# Designing a minibinder for a 3-isopropylmalate dehydratase subunit

The target is the small subunit of 3-isopropylmalate dehydratase from unclassified Candidatus Micrarchaeota.

Target sequence: MTIIKGKVYRAGDNIDTDAIIPARHLMTTDGKELAKHAMEDYDKDFSKKPHDIMVAGTNFGQGSSREHAPLCLKASGVKCIVAKSFARIFFRNCINLGLPAVACEKADEIGSEAEIDIEKGEIKSNGKTLAFKPYSKEVSEILSSGGLISMLKKQLKES

Starting binder: MKEKLIKILAKLSGKPVEQTRKDYEDAMSKGEPVMAFIQKYNAKIFGDKEPQKPSPLNAKDEKELNEILNQ

A model of the two together, with the target as the first chain:
Amino acid sequence: MTIIKGKVYRAGDNIDTDAIIPARHLMTTDGKELAKHAMEDYDKDFSKKPHDIMVAGTNFGQGSSREHAPLCLKASGVKCIVAKSFARIFFRNCINLGLPAVACEKADEIGSEAEIDIEKGEIKSNGKTLAFKPYSKEVSEILSSGGLISMLKKQLKES
Amino acid sequence: MKEKLIKILAKLSGKPVEQTRKDYEDAMSKGEPVMAFIQKYNAKIFGDKEPQKPSPLNAKDEKELNEILNQ
Repeated sequence: MTIIKGKVYRAGDNIDTDAIIPARHLMTTDGKELAKHAMEDYDKDFSKKPHDIMVAGTNFGQGSSREHAPLCLKASGVKCIVAKSFARIFFRNCINLGLPAVACEKADEIGSEAEIDIEKGEIKSNGKTLAFKPYSKEVSEILSSGGLISMLKKQLKES
Repeated sequence: MKEKLIKILAKLSGKPVEQTRKDYEDAMSKGEPVMAFIQKYNAKIFGDKEPQKPSPLNAKDEKELNEILNQ
């Protein structure tokens, strides 16, 4: 899995975890149920809009360290999040759940569609090619395995 | 299986295997849940100092990992 293509959902700066998944839904542990409520307090029409790729500004995922936030986005069909910057724990949670999170200073130049090459560290959109730093080998292995736990289960069972 | 986990976490975190083994043994002797230990080492992969708190979202995964590790 190296190329992610799709239509872009654009959010702003400082989107916190309450905006991504309201605290009233945190008793739910089922990803499909959480997905129904993704972004609902920020944009009640989120589920009706294309969101293959989420593009955001600074500090995406700030606030509490709830894994529900990246989980609900992944379960809603978000294949990759591109932001100018991420809250540290949110970024880590994305990778550990197998959801690519890409920091790109020029994220605001991304148009309504994008093609992201995770291995090359390139985003093609609007007739432009934007660069981001490719993930380390270790992070790439976590992502390609579908998340940290998936990777560990696979590798622990290998002869 | 414990040795395989130790080697995987050492590789992911860039730490020596012997140090990771010592850390694992110390944590287990204190009754630390295996998922908490894994998250501590996972934080090191990202250059973070604070591990995540245990989450109810991880309970099934922790049970499955414990079953694998005890085989």

All structures and outcomes here come from computation, not from experiment.

## 1. Candidate K11E

Problem: Lys11, in the binder's first helix, only grazes target Glu138. Does K11E improve recognition of the target?

Solution: No; predicted recognition is essentially unaffected. Glu11 also just grazes Glu138, while binder Leu65 gains contact with target Leu152. Position 11 is probably too peripheral for its charge to matter much. The starting design remains the running best.

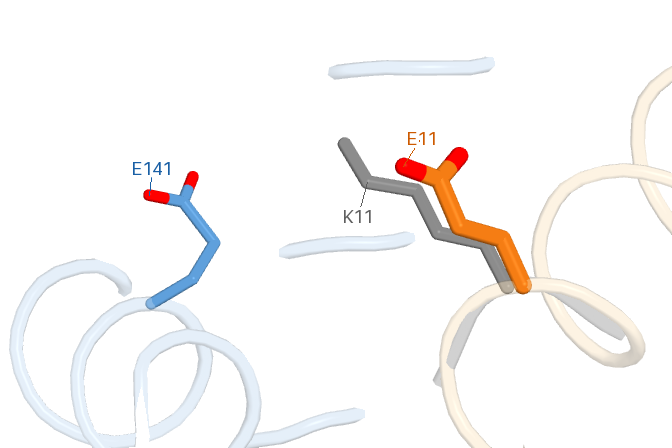
K11E near target Glu141, with the old side chain in gray, the new one in orange and target residues in blue. The close-ups each come from a single predicted structure, whose polar contacts are dashed; the text goes by what most predictions agree on, which may be fewer bonds.

## 2. Candidate Q52H

Problem: Gln52, in a binder loop, hydrogen-bonds to target Glu67 and Asn93 and rests against Ile89. Is Q52H expected to increase affinity?

Solution: No; little change is expected. His52 keeps both hydrogen bonds and leans on Glu67 instead of Ile89. Like an amide, its ring can donate and accept hydrogen bonds, which may make the two interchangeable here. Gln52 stays.

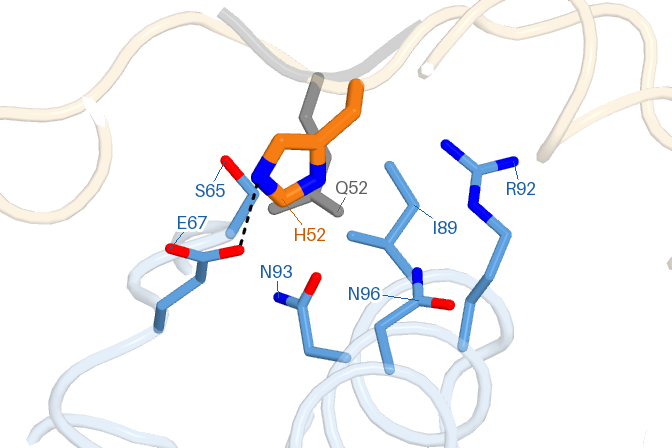
Q52H with target Ser65, Glu67, Ile89, Arg92, Asn93 and Asn96.

## 3. Candidate L5I

Problem: Leu5, in the binder's first helix, lies against target Leu152. Does L5I strengthen the binder's hold?

Solution: No, predicted binding gets weaker. Ile5 contacts target Leu156 in place of Leu152. The two side chains are equally large, but isoleucine branches closer to the backbone, so shape is the likely cause. Leu5 stays.

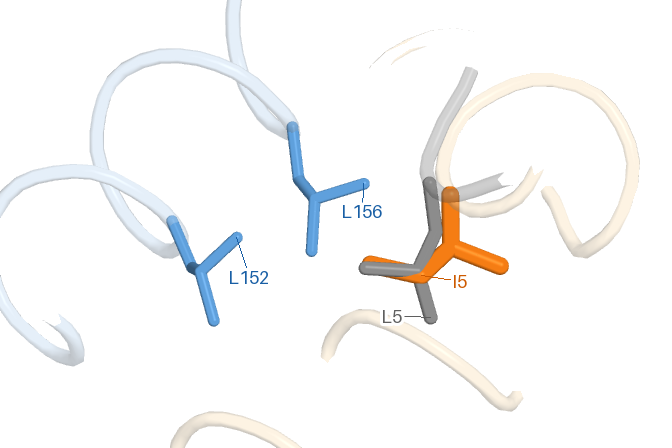
L5I beside target Leu152 and Leu156.

## 4. Candidate S55A

Problem: Ser55, in a binder loop, makes only glancing contact with target Glu67. Where does S55A stand relative to the running best?

Solution: Behind it in predicted binding. Ala55 still skims Glu67, but hydrogen bonds disappear between the binder's Glu50 backbone and target Arg92, and between binder Gln52 and target Glu67. The serine hydroxyl may help keep this loop in position. Ser55 stays.

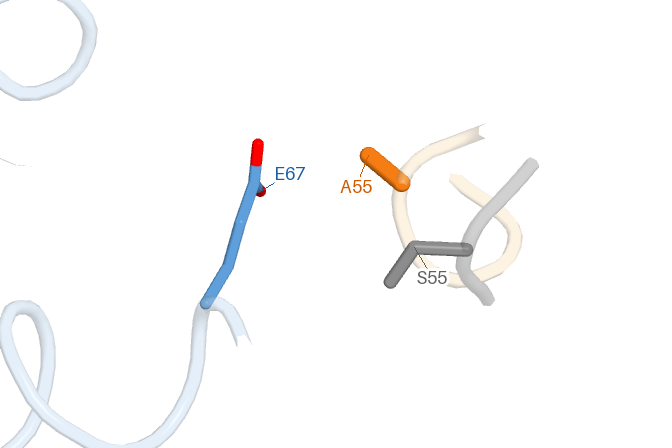
S55A beside target Glu67.

## 5. Candidate L12M

Problem: Leu12, in the binder's first helix, sits against target Glu138 and Met151. Is L12M an upgrade for binding?

Solution: Yes, it is a predicted upgrade. Met12 contacts target Leu148 instead. The backbone of binder Gly47 gains a hydrogen bond to target Arg88, although binder Gln52 loses its bonds to target Glu67 and Asn93. Methionine's longer, flexible chain may adapt better to this largely hydrophobic patch. L12M is carried forward in the new running best.

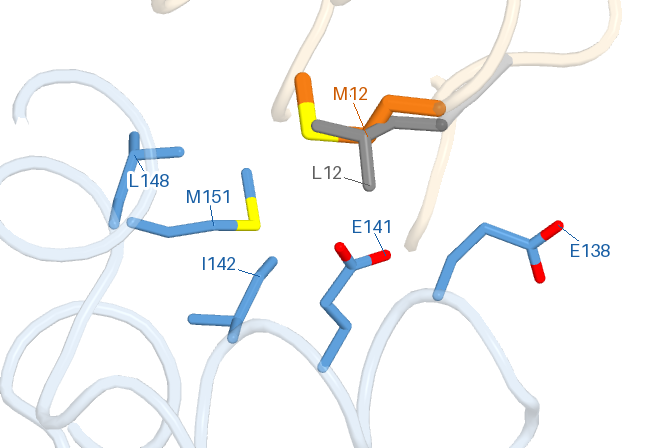
L12M among target Glu138, Glu141, Ile142, Leu148 and Met151.

## 6. Candidate A43W

Problem: Ala43, in the binder's third helix, lightly brushes target Arg92. Does A43W improve recognition?

Solution: No, predicted recognition worsens sharply. Trp43 makes no more contact with Arg92 than alanine does, and the hydrogen bond from that arginine to the binder's Glu50 backbone is lost. The bulky ring may crowd the neighboring loop while offering nothing in return. Ala43 stays.

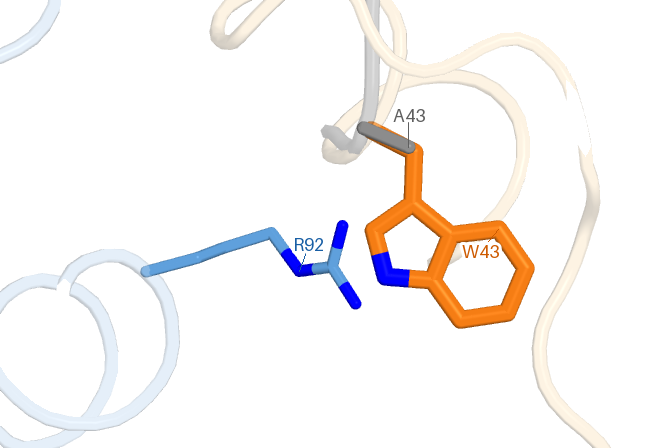
A43W beside target Arg92.

## 7. Candidate D48K

Problem: Asp48, in a binder loop, forms salt bridges with target Arg88 and Arg92 and also presses against the latter. Is D48K expected to increase affinity?

Solution: No; a decrease is expected. Lys48 hardly meets Arg88, and the salt bridges vanish. So do the backbone hydrogen bonds from binder Gly47 and Glu50 to these arginines. A positive charge in this positive patch probably unsettles the surrounding loop too. Asp48 stays.

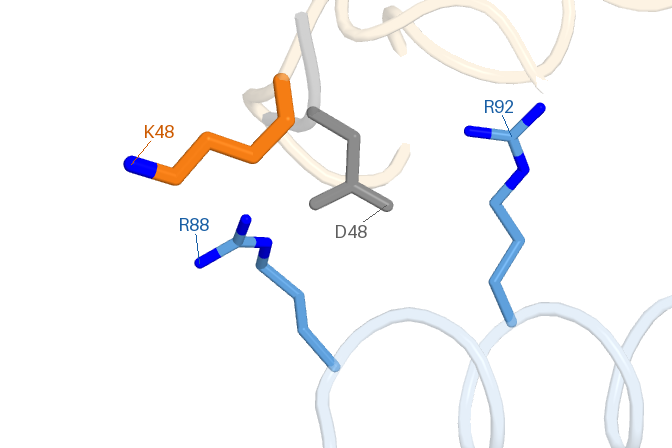
D48K with target Arg88 and Arg92.

## 8. Candidate I8V

Problem: Ile8, in the binder's first helix, nestles against target Gln155 and Leu156. Does I8V strengthen the binder's hold?

Solution: No, modelled binding gets weaker. Val8 keeps Gln155 but loses Leu156, probably because it is a carbon shorter. Binder Met12 picks up target Glu138, Ile142 and Met151, which does not make up the difference. Ile8 stays.

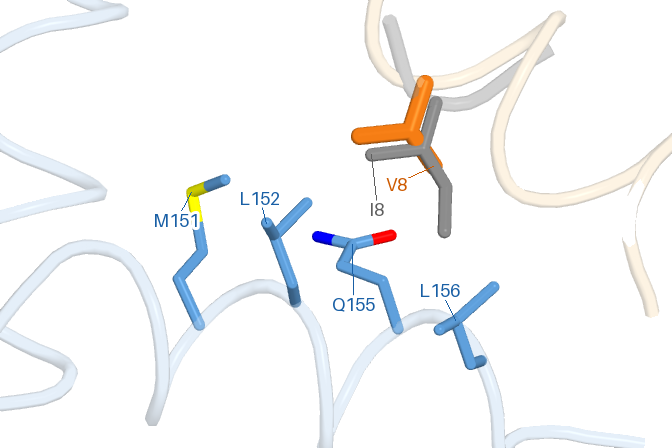
I8V with target Met151, Leu152, Gln155 and Leu156.

## 9. Candidate E64K

Problem: Glu64, in the binder's fourth helix, lies alongside target Lys153 and forms a salt bridge with it. Where does E64K stand relative to the running best?

Solution: It is predicted to fall behind. Lys64 still touches Lys153, but like charges now face each other. Losing the salt bridge likely outweighs a hydrogen bond regained between binder Gln52 and target Asn93. Glu64 stays.

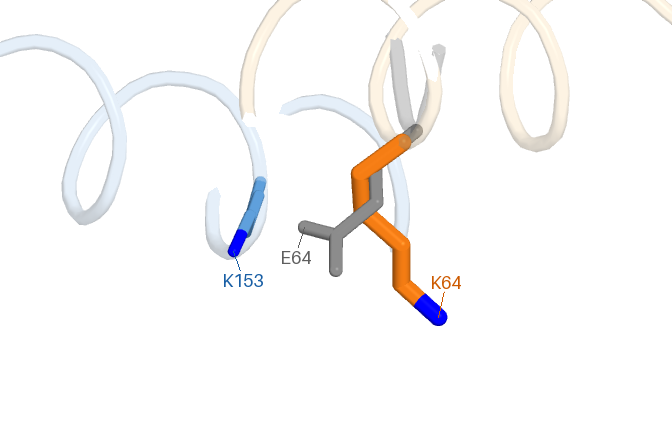
E64K beside target Lys153.

## 10. Candidate S55N

Problem: In the running best, the binder's loop residue Ser55 now hydrogen-bonds to target Glu67. Is S55N an upgrade?

Solution: No, it is predicted to be a sideways move. Asn55 only skims Glu67, while binder Gln52 recovers its hydrogen bond to target Asn93. The direct bond from position 55 thus appears dispensable. Asparagine, also small and polar, may support the loop much as serine does. Ser55 stays.

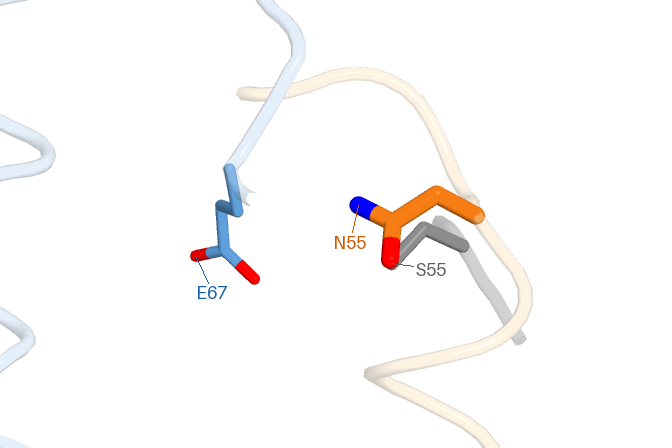
S55N beside target Glu67.

## 11. Candidate I38T

Problem: Ile38, in the binder's third helix, rests on target Leu152. Does I38T improve recognition?

Solution: No, computed recognition worsens. Thr38 makes only faint contact with target Leu148 and Leu152, though binder Gln52 regains its bond to target Asn93. A smaller side chain bearing a hydroxyl is probably a poor partner for these nonpolar leucines. Ile38 stays.

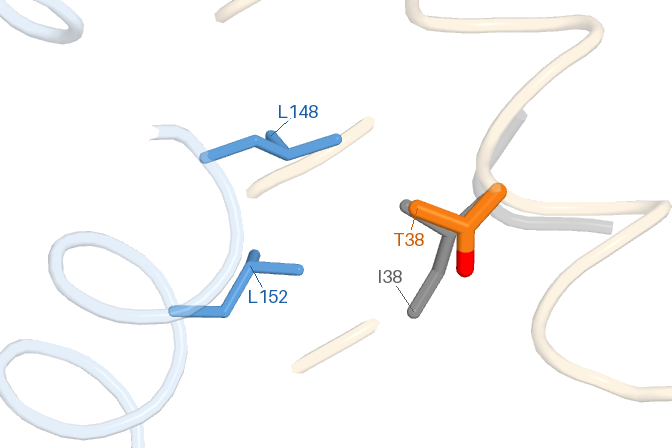
I38T with target Leu148 and Leu152.

## 12. Candidate S55A

Problem: With Met12 in the binder, loop residue Ser55 hydrogen-bonds to target Glu67. Is S55A expected to increase affinity in this setting?

Solution: No; a decrease is expected again. Ala55 has no lasting contact with the target. Binder Gly47 and Glu50 lose their backbone hydrogen bonds to target Arg88 and Arg92, and binder Asp48 no longer presses against Arg92. Since asparagine is tolerated without bonding to Glu67, the loop may need a polar residue here more than that particular bond. Ser55 stays.

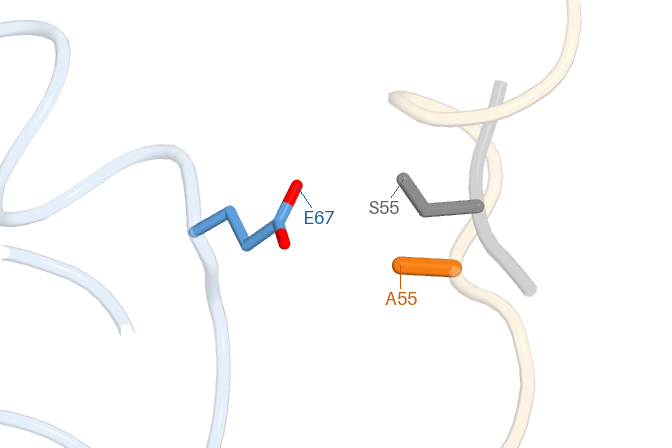
S55A in the Met12 binder, beside target Glu67.

## 13. Candidate I38H

Problem: Binder Ile38 provides hydrophobic contact between the third helix and target Leu152. Does I38H strengthen the binder's hold?

Solution: No, predicted binding gets far weaker. The complex cannot be modelled reliably, so the contacts of His38 are unknown. Taken with threonine, the result suggests that this site needs a nonpolar side chain, and a rigid ring may add a problem of shape. Ile38 stays.

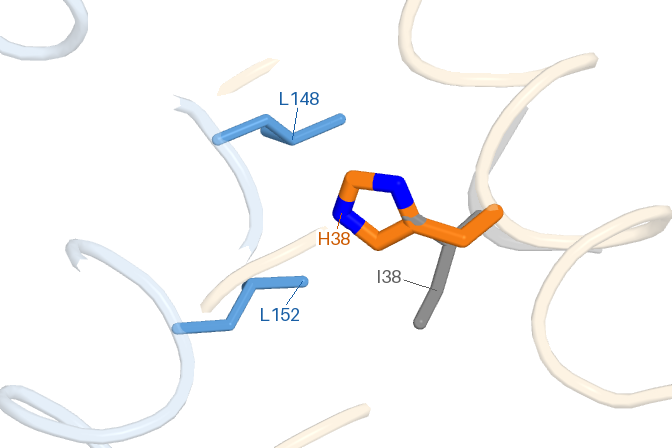
I38H with target Leu148 and Leu152.

## 14. Candidate K15E

Problem: Lys15, in the loop after the binder's first helix, makes no persistent contact with the target. Where does K15E stand relative to the running best?

Solution: Ahead of it in predicted binding. Glu15 does not engage the target either, but nearby binder Met12 gains contact with target Glu138, Ile142 and Met151. The effect may be indirect, through the seating of the first helix. The contacts do not fully explain it, since Met12 makes the same gains in I8V. K15E is carried forward, and the running best is now L12M/K15E.

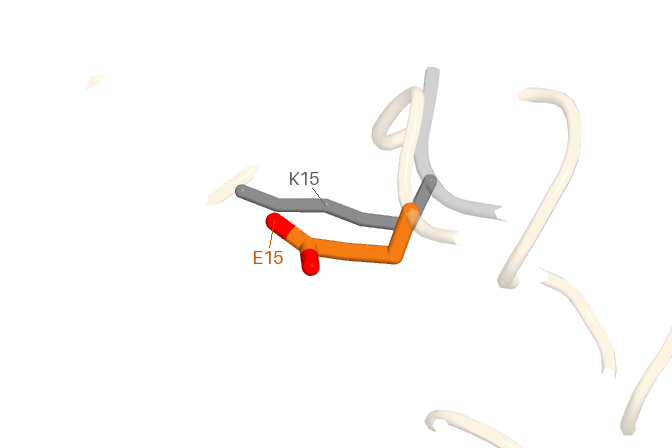
K15E, with no target residue close enough to be drawn.

## 15. Candidate M12L

Problem: Met12, in the binder's first helix, now touches target Glu138, Ile142 and Met151. Is M12L, which restores the original residue, an upgrade?

Solution: No, it is a predicted downgrade. Leu12 keeps Glu138 and Met151 but misses Ile142, and other contacts rearrange. Binder Lys4 loses its hydrogen bond to the backbone of target Leu156, binder Ile8 shifts from target Leu156 to Leu152, and binder Leu5 picks up Leu156. Binder Ile45 takes over from Phe46 against target Ile142. Methionine is favored with either residue at position 15, plausibly for its reach and flexibility. Met12 stays.

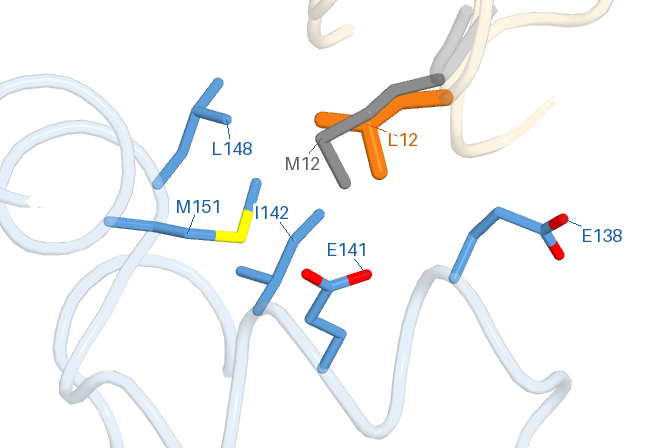
M12L among target Glu138, Glu141, Ile142, Leu148 and Met151.

## 16. Candidate N58H

Problem: Asn58, in the binder's fourth helix, hydrogen-bonds to target Glu67. Does N58H improve recognition?

Solution: No; modelled recognition is about the same. His58 keeps the hydrogen bond and also leans against Glu67, while binder Ile68 gains contact with target Lys157. Either side chain can donate a bond to the carboxylate, and the added contacts seem to count for little. Asn58 stays.

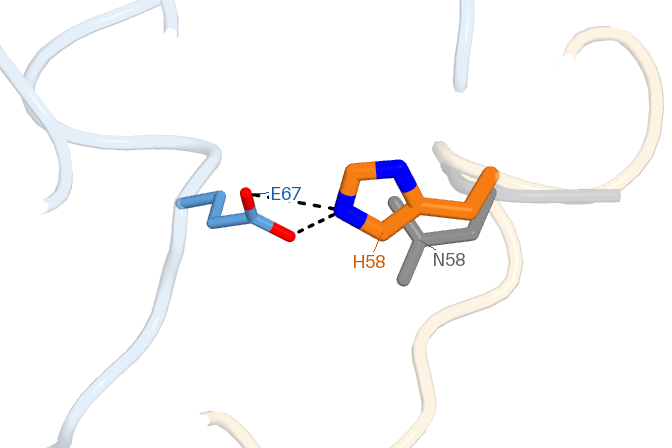
N58H beside target Glu67.

## 17. Candidate M28A

Problem: Met28, in the binder's second helix, has no regular contact with the target. Is M28A expected to increase affinity?

Solution: No; little change is expected. Ala28 likewise stays clear of the target, and the only gain is between binder Ile68 and target Lys157. This side chain probably contributes little to the interface. Met28 stays.

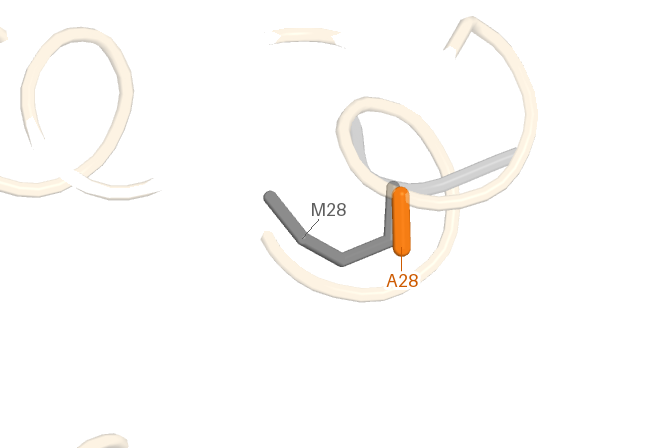
M28A, with no target residue near enough to be shown.

## The overall best design

The best design is L12M/K15E. It is predicted to bind far better than the starting design, and its interface is modelled with confidence.

Final binder: MKEKLIKILAKMSGEPVEQTRKDYEDAMSKGEPVMAFIQKYNAKIFGDKEPQKPSPLNAKDEKELNEILNQ

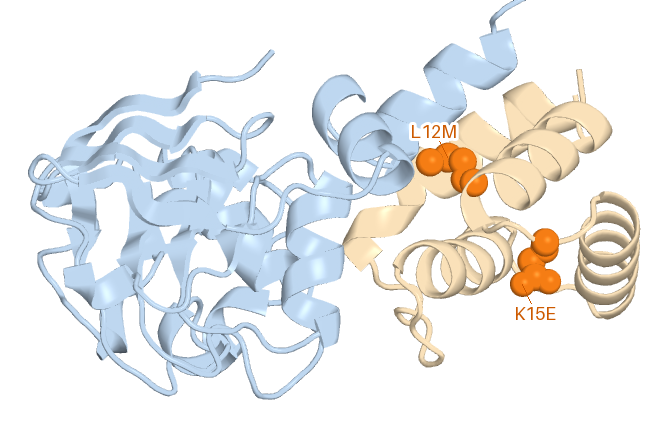
The whole final complex, with the target in pale blue, the binder in pale orange and the side chains that differ from the start as orange spheres.

## What does this target want from a binder?

The predictions favor well-fitted nonpolar side chains against the target surface formed by Ile142, Leu148, Met151, Leu152 and Leu156. On the binder, that means leucine at 5, isoleucine at 8 and 38, and methionine at 12. Binder Phe46 and Leu57 also make broad contact, around target Phe91 and Leu71 respectively, but their importance is untested.

They also favor complementary charges, with binder Asp48 facing target Arg88 and Arg92, and binder Glu64 facing target Lys153. Near target Glu67, polar side chains suit the binder: glutamine or histidine at 52, serine or asparagine at 55, and asparagine or histidine at 58. Glutamate is favored over lysine at binder position 15 despite making no direct contact, whereas the replacements at 11 and 28 matter little.

The binder changes to avoid, according to the predictions, are altered branching at 5, a shorter side chain at 8, lysine at 48 or 64, and alanine at 55. Polar residues at 38 are also disfavored, and the largest predicted losses come from histidine there and from tryptophan at 43.